# A nanobody interface on a B12-binding domain

The nanobody covered a surface of helices, strands and loops on a B12-binding domain-containing protein from Pseudonocardiaceae, where aromatic side chains lay among glycines, prolines and charged groups.

Target: AGPAPDGPTGRHGGRGLRLPDAAPRVRGLGRAALALDPVALDAVLADSIAAVGVAATWDEVARPVLVAIAERWERTATGVETEHLLSECLLRAFHRVVDATTVTRPARPVLLAAVPDEVHTLPLAALAAVLAERGIGARPLASLPEASLRAAVDRTGPAAVFLWAHAPGPHLVGLFADLPRPRPGCRWIVGGPGWAGQDLPADVRRCGSLDDAADQVERAGTG

Starting nanobody: QVQLVESGGGLVQAGGSLRLSCAASGSISSIFYMGWYRQAPGKERELVAAILTRSGKTYYADSVKGRFTISRDNAKNTVYLQMNSLKPEDTAVYYCAATRPYTFEAYWGQGTQVTVSS

Predicted structure:
């Protein structure tokens, strides 16, 4: 027996990604992701980064497709493999930016970490790539327990530390009460919605975007 | 545009209970987490409880553990906050917040007043 006919519209909203009015790059990335085509994914990402940079690629191309994949998974219970492949291709694209860029690093290092138990760390790789585009070297350290973060700060004396938190959690309460404040001063920067509503010291900087985070890191490098 | 609508606030005696609800509508159809925050006069907004929509994992502020329960309607983008054993220090405006994957900022509701009289 042949395949059952689909509906007459030619659109498959229940099986496809919902990307209404999306720009061609967003639709192209979405198609490549659903096809599980890493060569096409790499090409779309490389073209986008070359045209508009890492931050715009993340905000305007990658993130909309990641959101659409998550929405499809909620509808269909399918698509973990699509998300995983796109994430791998994004990491590869961001690492290529870092590797291709000559960094005129600050004299002291820049650390990028996620709070304990944070599993959504792709934004750290994106931020490292944005910083690399600006000639700034950074050390992404993934998620760290509080004691490990303290040890890294004590050992390296960084100019800036960026902490990513996507989800709230018990480790965020009072985190800055015990964190070191080295001399010369370290700029502490936080990003992600997990920090919403947290009582933060006045000298800790909140960021609303990758570009904002990179701006804050760059300012630390000048002092 | 994302809209979050809170309901269920009001005046209640110490020791009493209230149930807050928050429904997400508009252009947000996939939410990574939803949570409740509160702000008392002259104080910073603080996290009360949150739930990750996919796993169901929950988080609570120490001040409300054992008294408050966050839950989610699996069929809808709606969360509830069951508040038991209420104390006067729970008096605040309660705000609902929601996030979509990989965003830097949360979406916020307008807030609902909870007043606990002694």
């Amino acid at each position: 027996a042949g395949p059952a006919p689909d509906g007459p519209t030619g659109r498959h909203g229940g099986r496809g990604l919902r990307l209404p009015d999306a720009a061609p790059r967003v639709r192209g990335l979405g198609r490549a992701a659903l096809a599980l085509d890493p060569v096409a994914l790499d090409a779309v990402l490389a073209d986008s980064i070359a045209a508009v940079g890492v931050a715009a690629t993340w905000d305007e191309v990658a993130r909309p497709v990641l959101v659409a994949i998550a929405e499809r998974w909620e509808r269909t219970a399918t698509g973990v493999e699509t998300e995983h492949l796109l994430s791998e291709c994004l990491l590869r694209a961001f690492h290529r930016v870092v590797d291709a860029t000559t960094v005129t690093r600050p004299a002291r290092p820049v650390l990028l970490a996620a709070v304990p138990d944070e599993v959504h760390t792709l934004p750290l790789a994106a931020l490292a790539a944005v910083l690399a585009e600006r000639g700034i070297g950074a050390r992404p350290l993934a998620s760290l327990p509080e004691a490990s973060l303290r040890a890294a700060v004590d050992r390296t004396g960084p100019a800036a530390v960026f902490l990513w938190a996507h989800a709230p959690g018990p480790h965020l309460v009072g985190l800055f009460a015990d964190l070191p404040r080295p001399r010369p001063g370290c700029r502490w920067i936080v990003g992600g919605p997990g920090w919403a509503g947290q009582d933060l010291p006045a000298d800790v900087r909140r960021c609303g975007s990758l570009d904002d985070a990179a701006d804050q890191v760059e300012r630390a490098g000048t002092g | 545009q994302v809209q979050l609508v809170e309901s269920g606030g009001g005046l209640v005696q110490a020791g009493g209970s209230l149930r807050l609800s928050c429904a997400a509508s508009g252009s947000i159809s996939s939410i990574f987490y939803m949570g409740w925050y509160r702000q008392a006069p002259g104080k910073e907004r603080e996290l009360v409880a949150a739930i990750l929509t996919r796993s169901g994992k929950t988080y609570y502020a120490d001040s409300v553990k054992g008294r408050f329960t966050i839950s989610r309607d699996n069929a809808k983008n709606t969360v509830y906050l069951q508040m038991n054993s209420l104390k006067p220090e729970d008096t605040a405006v309660y705000y609902c917040a929601a996030t979509r994957p990989y965003t830097f900022e949360a979406y916020w509701g307008q807030g609902t007043q909870v007043t606990v009289s002694s």

All structures and outcomes here were computed, not measured. Numbering runs sequentially along each chain, without an antibody scheme. Each variant was built from, and compared with, the best design so far, the incumbent. Swaps always refer to the binder.

## The three binding loops

The first variant combined S29K, L52W, R54F and Y59N. Binder Ser29 had hydrogen-bonded to target Glu71, while Leu52 grazed target Ala167, Arg54 met target Trp73 and Tyr59 covered target residues 168–170. The predicted interaction suffered. No reliable pose emerged, leaving the cause unresolved.

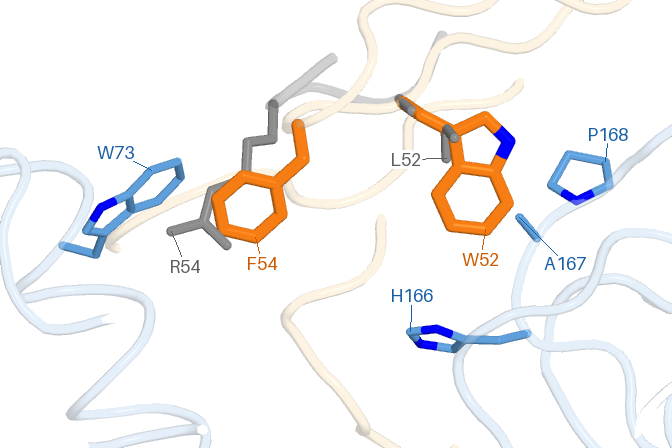
R54F and L52W laid onto the earlier pose near Trp73 and Ala167, with old side chains gray, new ones orange and target residues blue. In every panel, a dashed line is a polar contact in that particular model; the text follows the consensus of the predictions, so the two can differ.

Next came F32L, R54K, P101L and F104G. The binder's Phe32 had rested on target His120, His166 and Ala167, Arg54 on Trp73, and Pro101 lightly near Val67; its Phe104 filled a site lined by target Phe162, Trp164 and Leu210. Modelled binding moved sharply downward, with no dependable placement. Glycine plausibly left that hydrophobic site empty, though no swap was isolated.

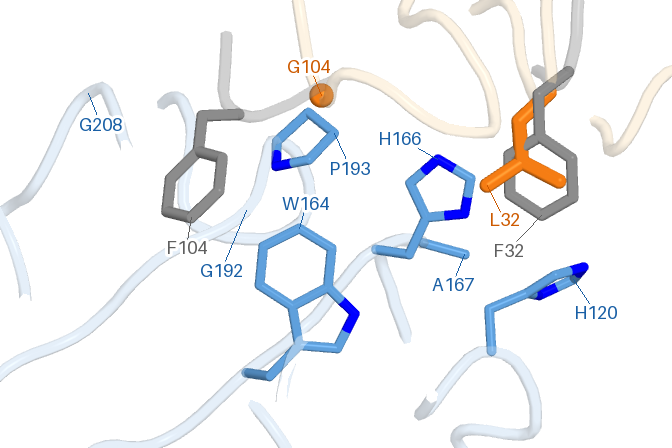
F104G and F32L laid onto the earlier pose near target Trp164 and His166.

S30N and Y102S replaced a serine beside target Glu71 and a tyrosine that lay among target Trp58, Arg63, Leu66 and Pro123, hydrogen-bonding to Glu83. This was likely a far poorer binder than the incumbent. Its position was uncertain, but serine may have been too short to reach the site's walls.

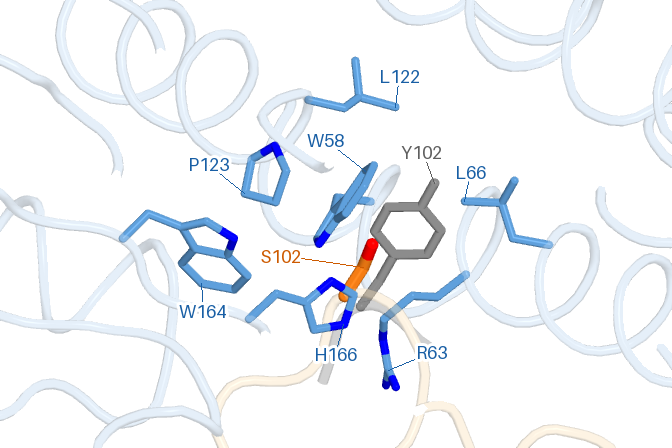
Y102S near target Trp58, Arg63 and Leu66.

## CDR3 and the Trp58 and Trp164 sites

R54P, R100K and Y102F altered the contact with target Trp73, a salt bridge to target Glu71 and the tyrosine beside Trp58. Predicted affinity stayed about level. The new lysine kept the bridge and the phenylalanine kept most of the packing, while the proline found no steady partner. The Trp73 contact and the tyrosine's hydroxyl therefore seemed dispensable.

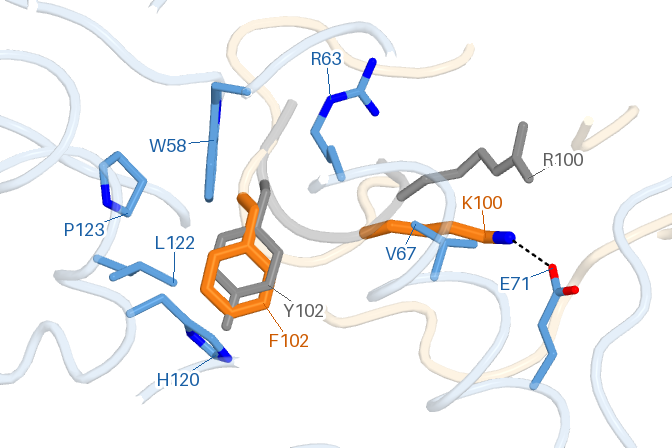
Y102F and R100K near target Trp58, Arg63 and Glu71.

S30H, L52A, R100G and F104L changed residues touching target Glu71, Ala167, Glu71 again and Trp164, respectively. The set amounted to a predicted downgrade, and the complex could not be modelled with confidence. Losing the salt bridge or the aromatic ring could have contributed.

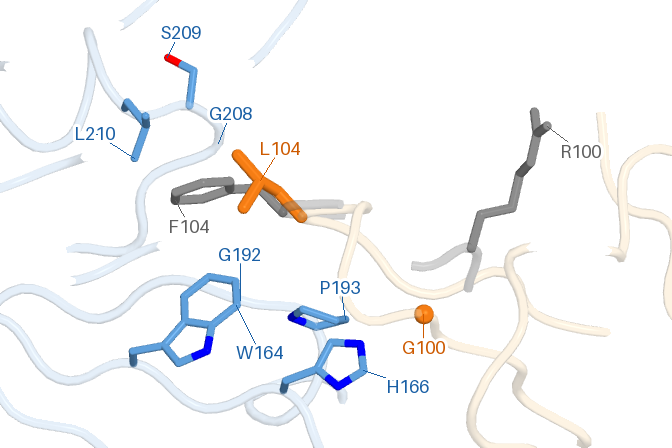
F104L and R100G near target Trp164, His166 and Leu210.

Y59R and Y102R replaced the tyrosines on target Pro168–Pro170 and beside target Trp58. The computed interaction suffered greatly. No trustworthy pose remained, although a positive charge at binder position 102 might have been repelled by target Arg63.

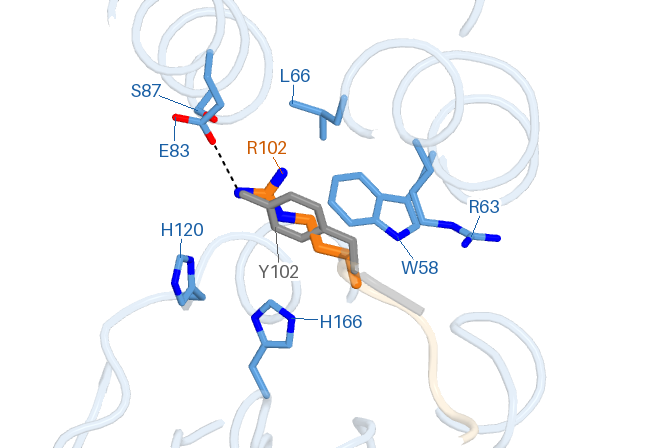
Y102R near target Trp58, Arg63 and Glu83.

## The rim of the interface and the CDR3 tip

S29L and Y59E exchanged the serine bonded to target Glu71 and the tyrosine covering target Pro168–Pro170. Modelled binding moved neither up nor down appreciably. The leucine only brushed target Glu71 and Glu74, and the glutamate retained just Pro170, suggesting that neither the original hydrogen bond nor the ring was essential.

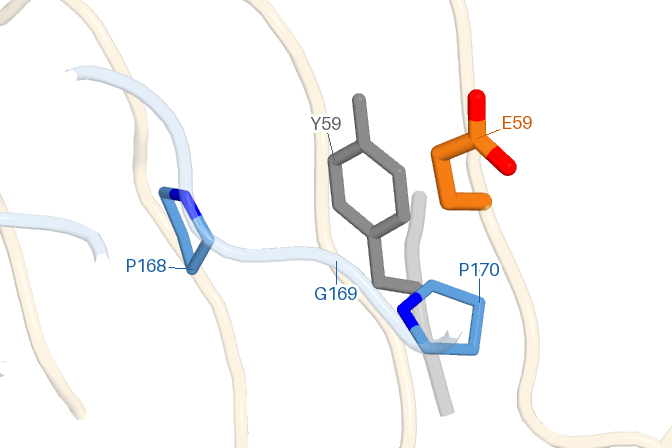
Y59E beside target Pro168, Gly169 and Pro170.

S29W, Y102E and F104W changed that serine again, along with the rings beside target Trp58 and Trp164. The variant was likely on par with the incumbent. Binder Trp29 made no lasting contact, Glu102 kept only target Trp58 and Arg63, and Trp104 preserved its predecessor's contacts while reaching target Ala213. The larger ring, or glutamate's attraction to Arg63, may have offset the lost packing.

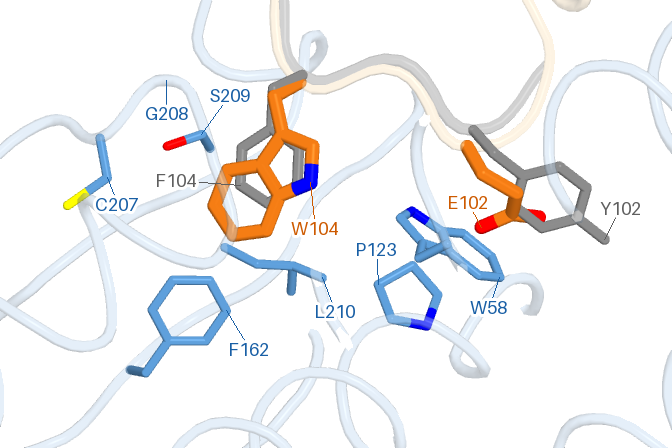
F104W and Y102E near target Phe162, Leu210 and Trp58.

Y33F, T53P, F104P and E105D followed. Binder Tyr33 had hydrogen-bonded to the backbone of target Pro193, Thr53 had no regular partner, Phe104 lay against target Trp164, and Glu105 against Gly208. Predicted affinity fell, and no convincing pose was found. Proline at 104 may have both underfilled the site and distorted the loop.

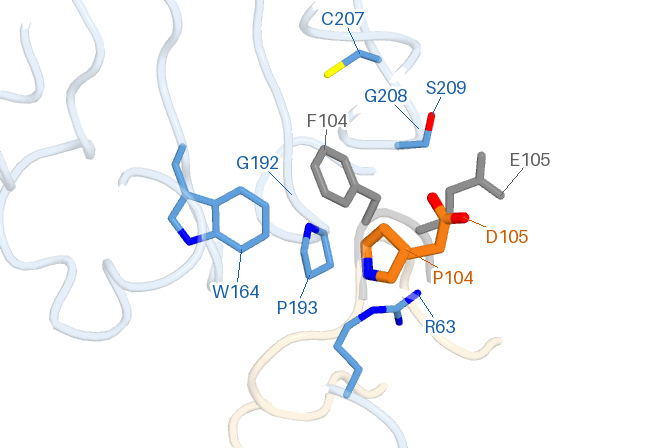
F104P and E105D near target Trp164 and Gly208.

T99Y and F104M replaced a threonine on target Pro193 and the ring against target Trp164. Together they were a large predicted downgrade, without a credible pose. Tyrosine may have crowded Pro193, or flexible methionine may have substituted poorly for a flat ring.

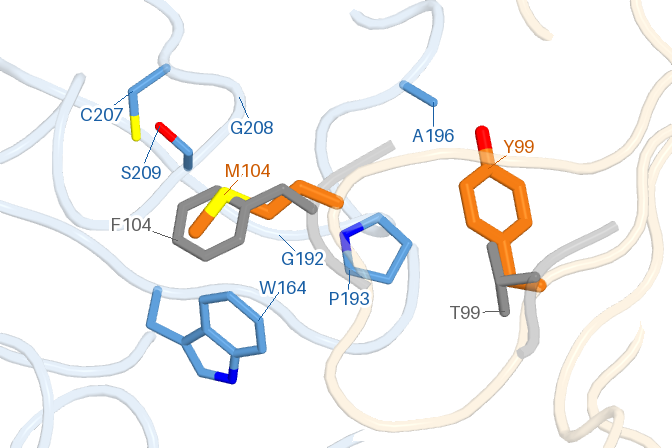
F104M and T99Y near target Trp164 and Pro193.

## The Pro193 loop and the Glu71 helix

F32L and A106P altered the ring on target His120, His166 and Ala167 and an alanine that barely reached target Pro193. The predicted interaction benefited greatly, and this variant became the incumbent. The leucine retained both histidines, the new proline packed against target Pro193 and Ala196, and binder Leu47 gained a backbone hydrogen bond with target Gly197. Contacts with target Trp73 and Glu83 disappeared. Proline may have stiffened CDR3 while adding nonpolar contact, though the two swaps were not separated.

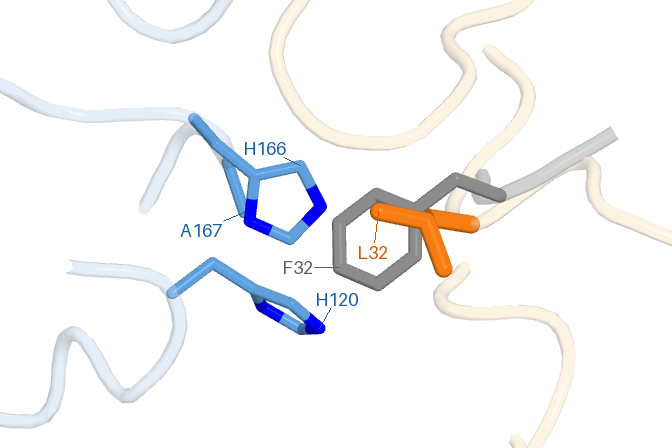
F32L near target His120, His166 and Ala167.

To this design were added I28T, S29A, P101L and T103E. Binder Ile28 had lacked a steady contact, Ser29 now lay on target Glu71 and Glu74, Pro101 skimmed target His120, and Thr103 skimmed Arg63 and Trp164. Modelled binding moved upward, and all four swaps were carried forward. Thr28 remained free, Ala29 kept both target glutamates, and Leu101 settled against target His120. Binder Glu103 touched target Arg63 only lightly, but its complementary charge may have helped alongside the leucine's closer packing.

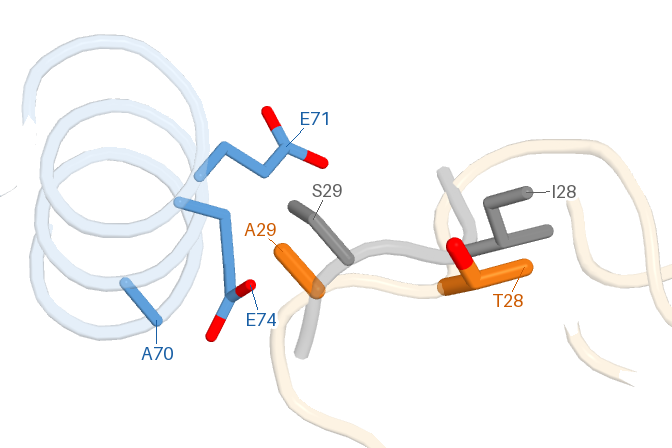
S29A and I28T near target Ala70, Glu71 and Glu74.

A50M and P106I replaced an alanine on target Pro168 and the proline on target Pro193 and Ala196. The result was likely a poorer binder, and the incumbent stood. The methionine kept Pro168, but the isoleucine lost Pro193, and binder Ser27 lost its hydrogen bond to target Glu71. Proline's compact, rigid ring perhaps fitted better, although methionine's bulk could also have been responsible.

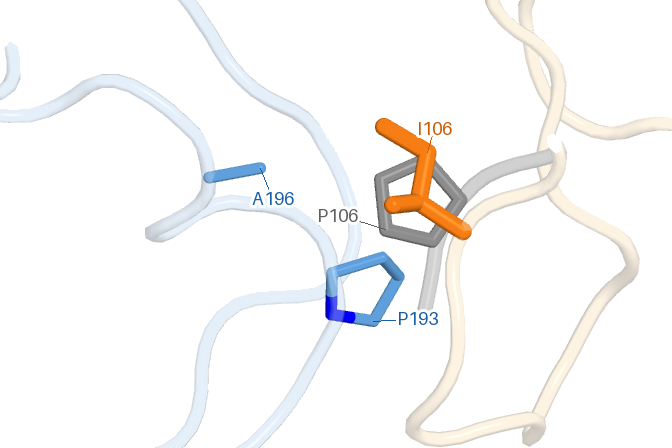
P106I beside target Pro193 and Ala196.

S30V, T53I and T99A changed a serine grazing target Val67 and Ala70, a threonine without steady contacts, and the threonine on target Pro193. Predicted affinity rose, and the swaps were kept. Binder Val30 packed against target Val67, Ala99 retained Pro193, and Ile53 remained unengaged. The new hydrophobic pairing of valines offered a plausible, though unisolated, explanation.

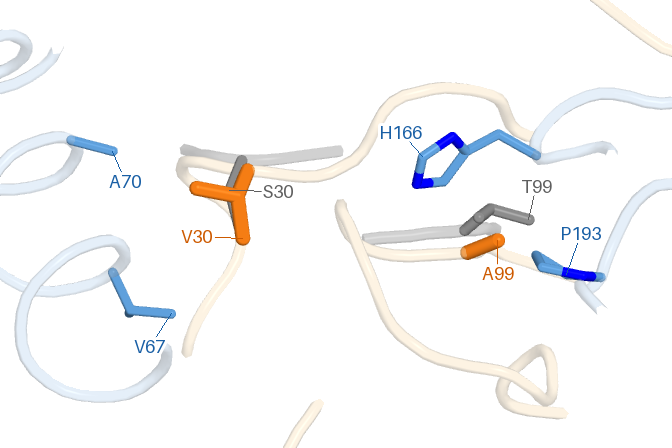
T99A and S30V near target Pro193, Val67 and Ala70.

## The assembled interface

That variant was the best overall, with a confidently modelled interface and far better predicted binding than the start. It carried I28T, S29A, S30V, F32L, T53I, T99A, P101L, T103E and A106P.

Final nanobody: QVQLVESGGGLVQAGGSLRLSCAASGSTAVILYMGWYRQAPGKERELVAAILIRSGKTYYADSVKGRFTISRDNAKNTVYLQMNSLKPEDTAVYYCAAARLYEFEPYWGQGTQVTVSS

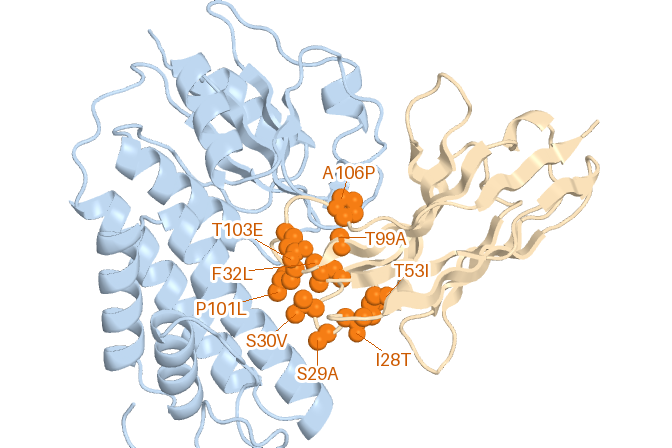
The final complex, with the target pale blue, the binder pale orange and changed side chains as orange spheres.

The predictions favored an interface centred on CDR3. Binder position 104 called for a large aromatic against target Trp164 and Leu210: every variant with glycine, leucine, proline or methionine there fared worse, though each carried other swaps. Position 102 suited tyrosine or phenylalanine beside target Trp58 and tolerated glutamate in one combination, whereas serine and arginine accompanied large losses.

Around these anchors, the models favored proline at 106 and a small residue at 99 against target Pro193, leucine at 101 and 32 by the target histidines, and valine at 30 against target Val67. Glutamate at 103 formed a salt bridge with target Arg63 in the final model. The changes best avoided were loss of the ring at 104, a tiny or positive side chain at 102 and, more tentatively, added bulk at 99.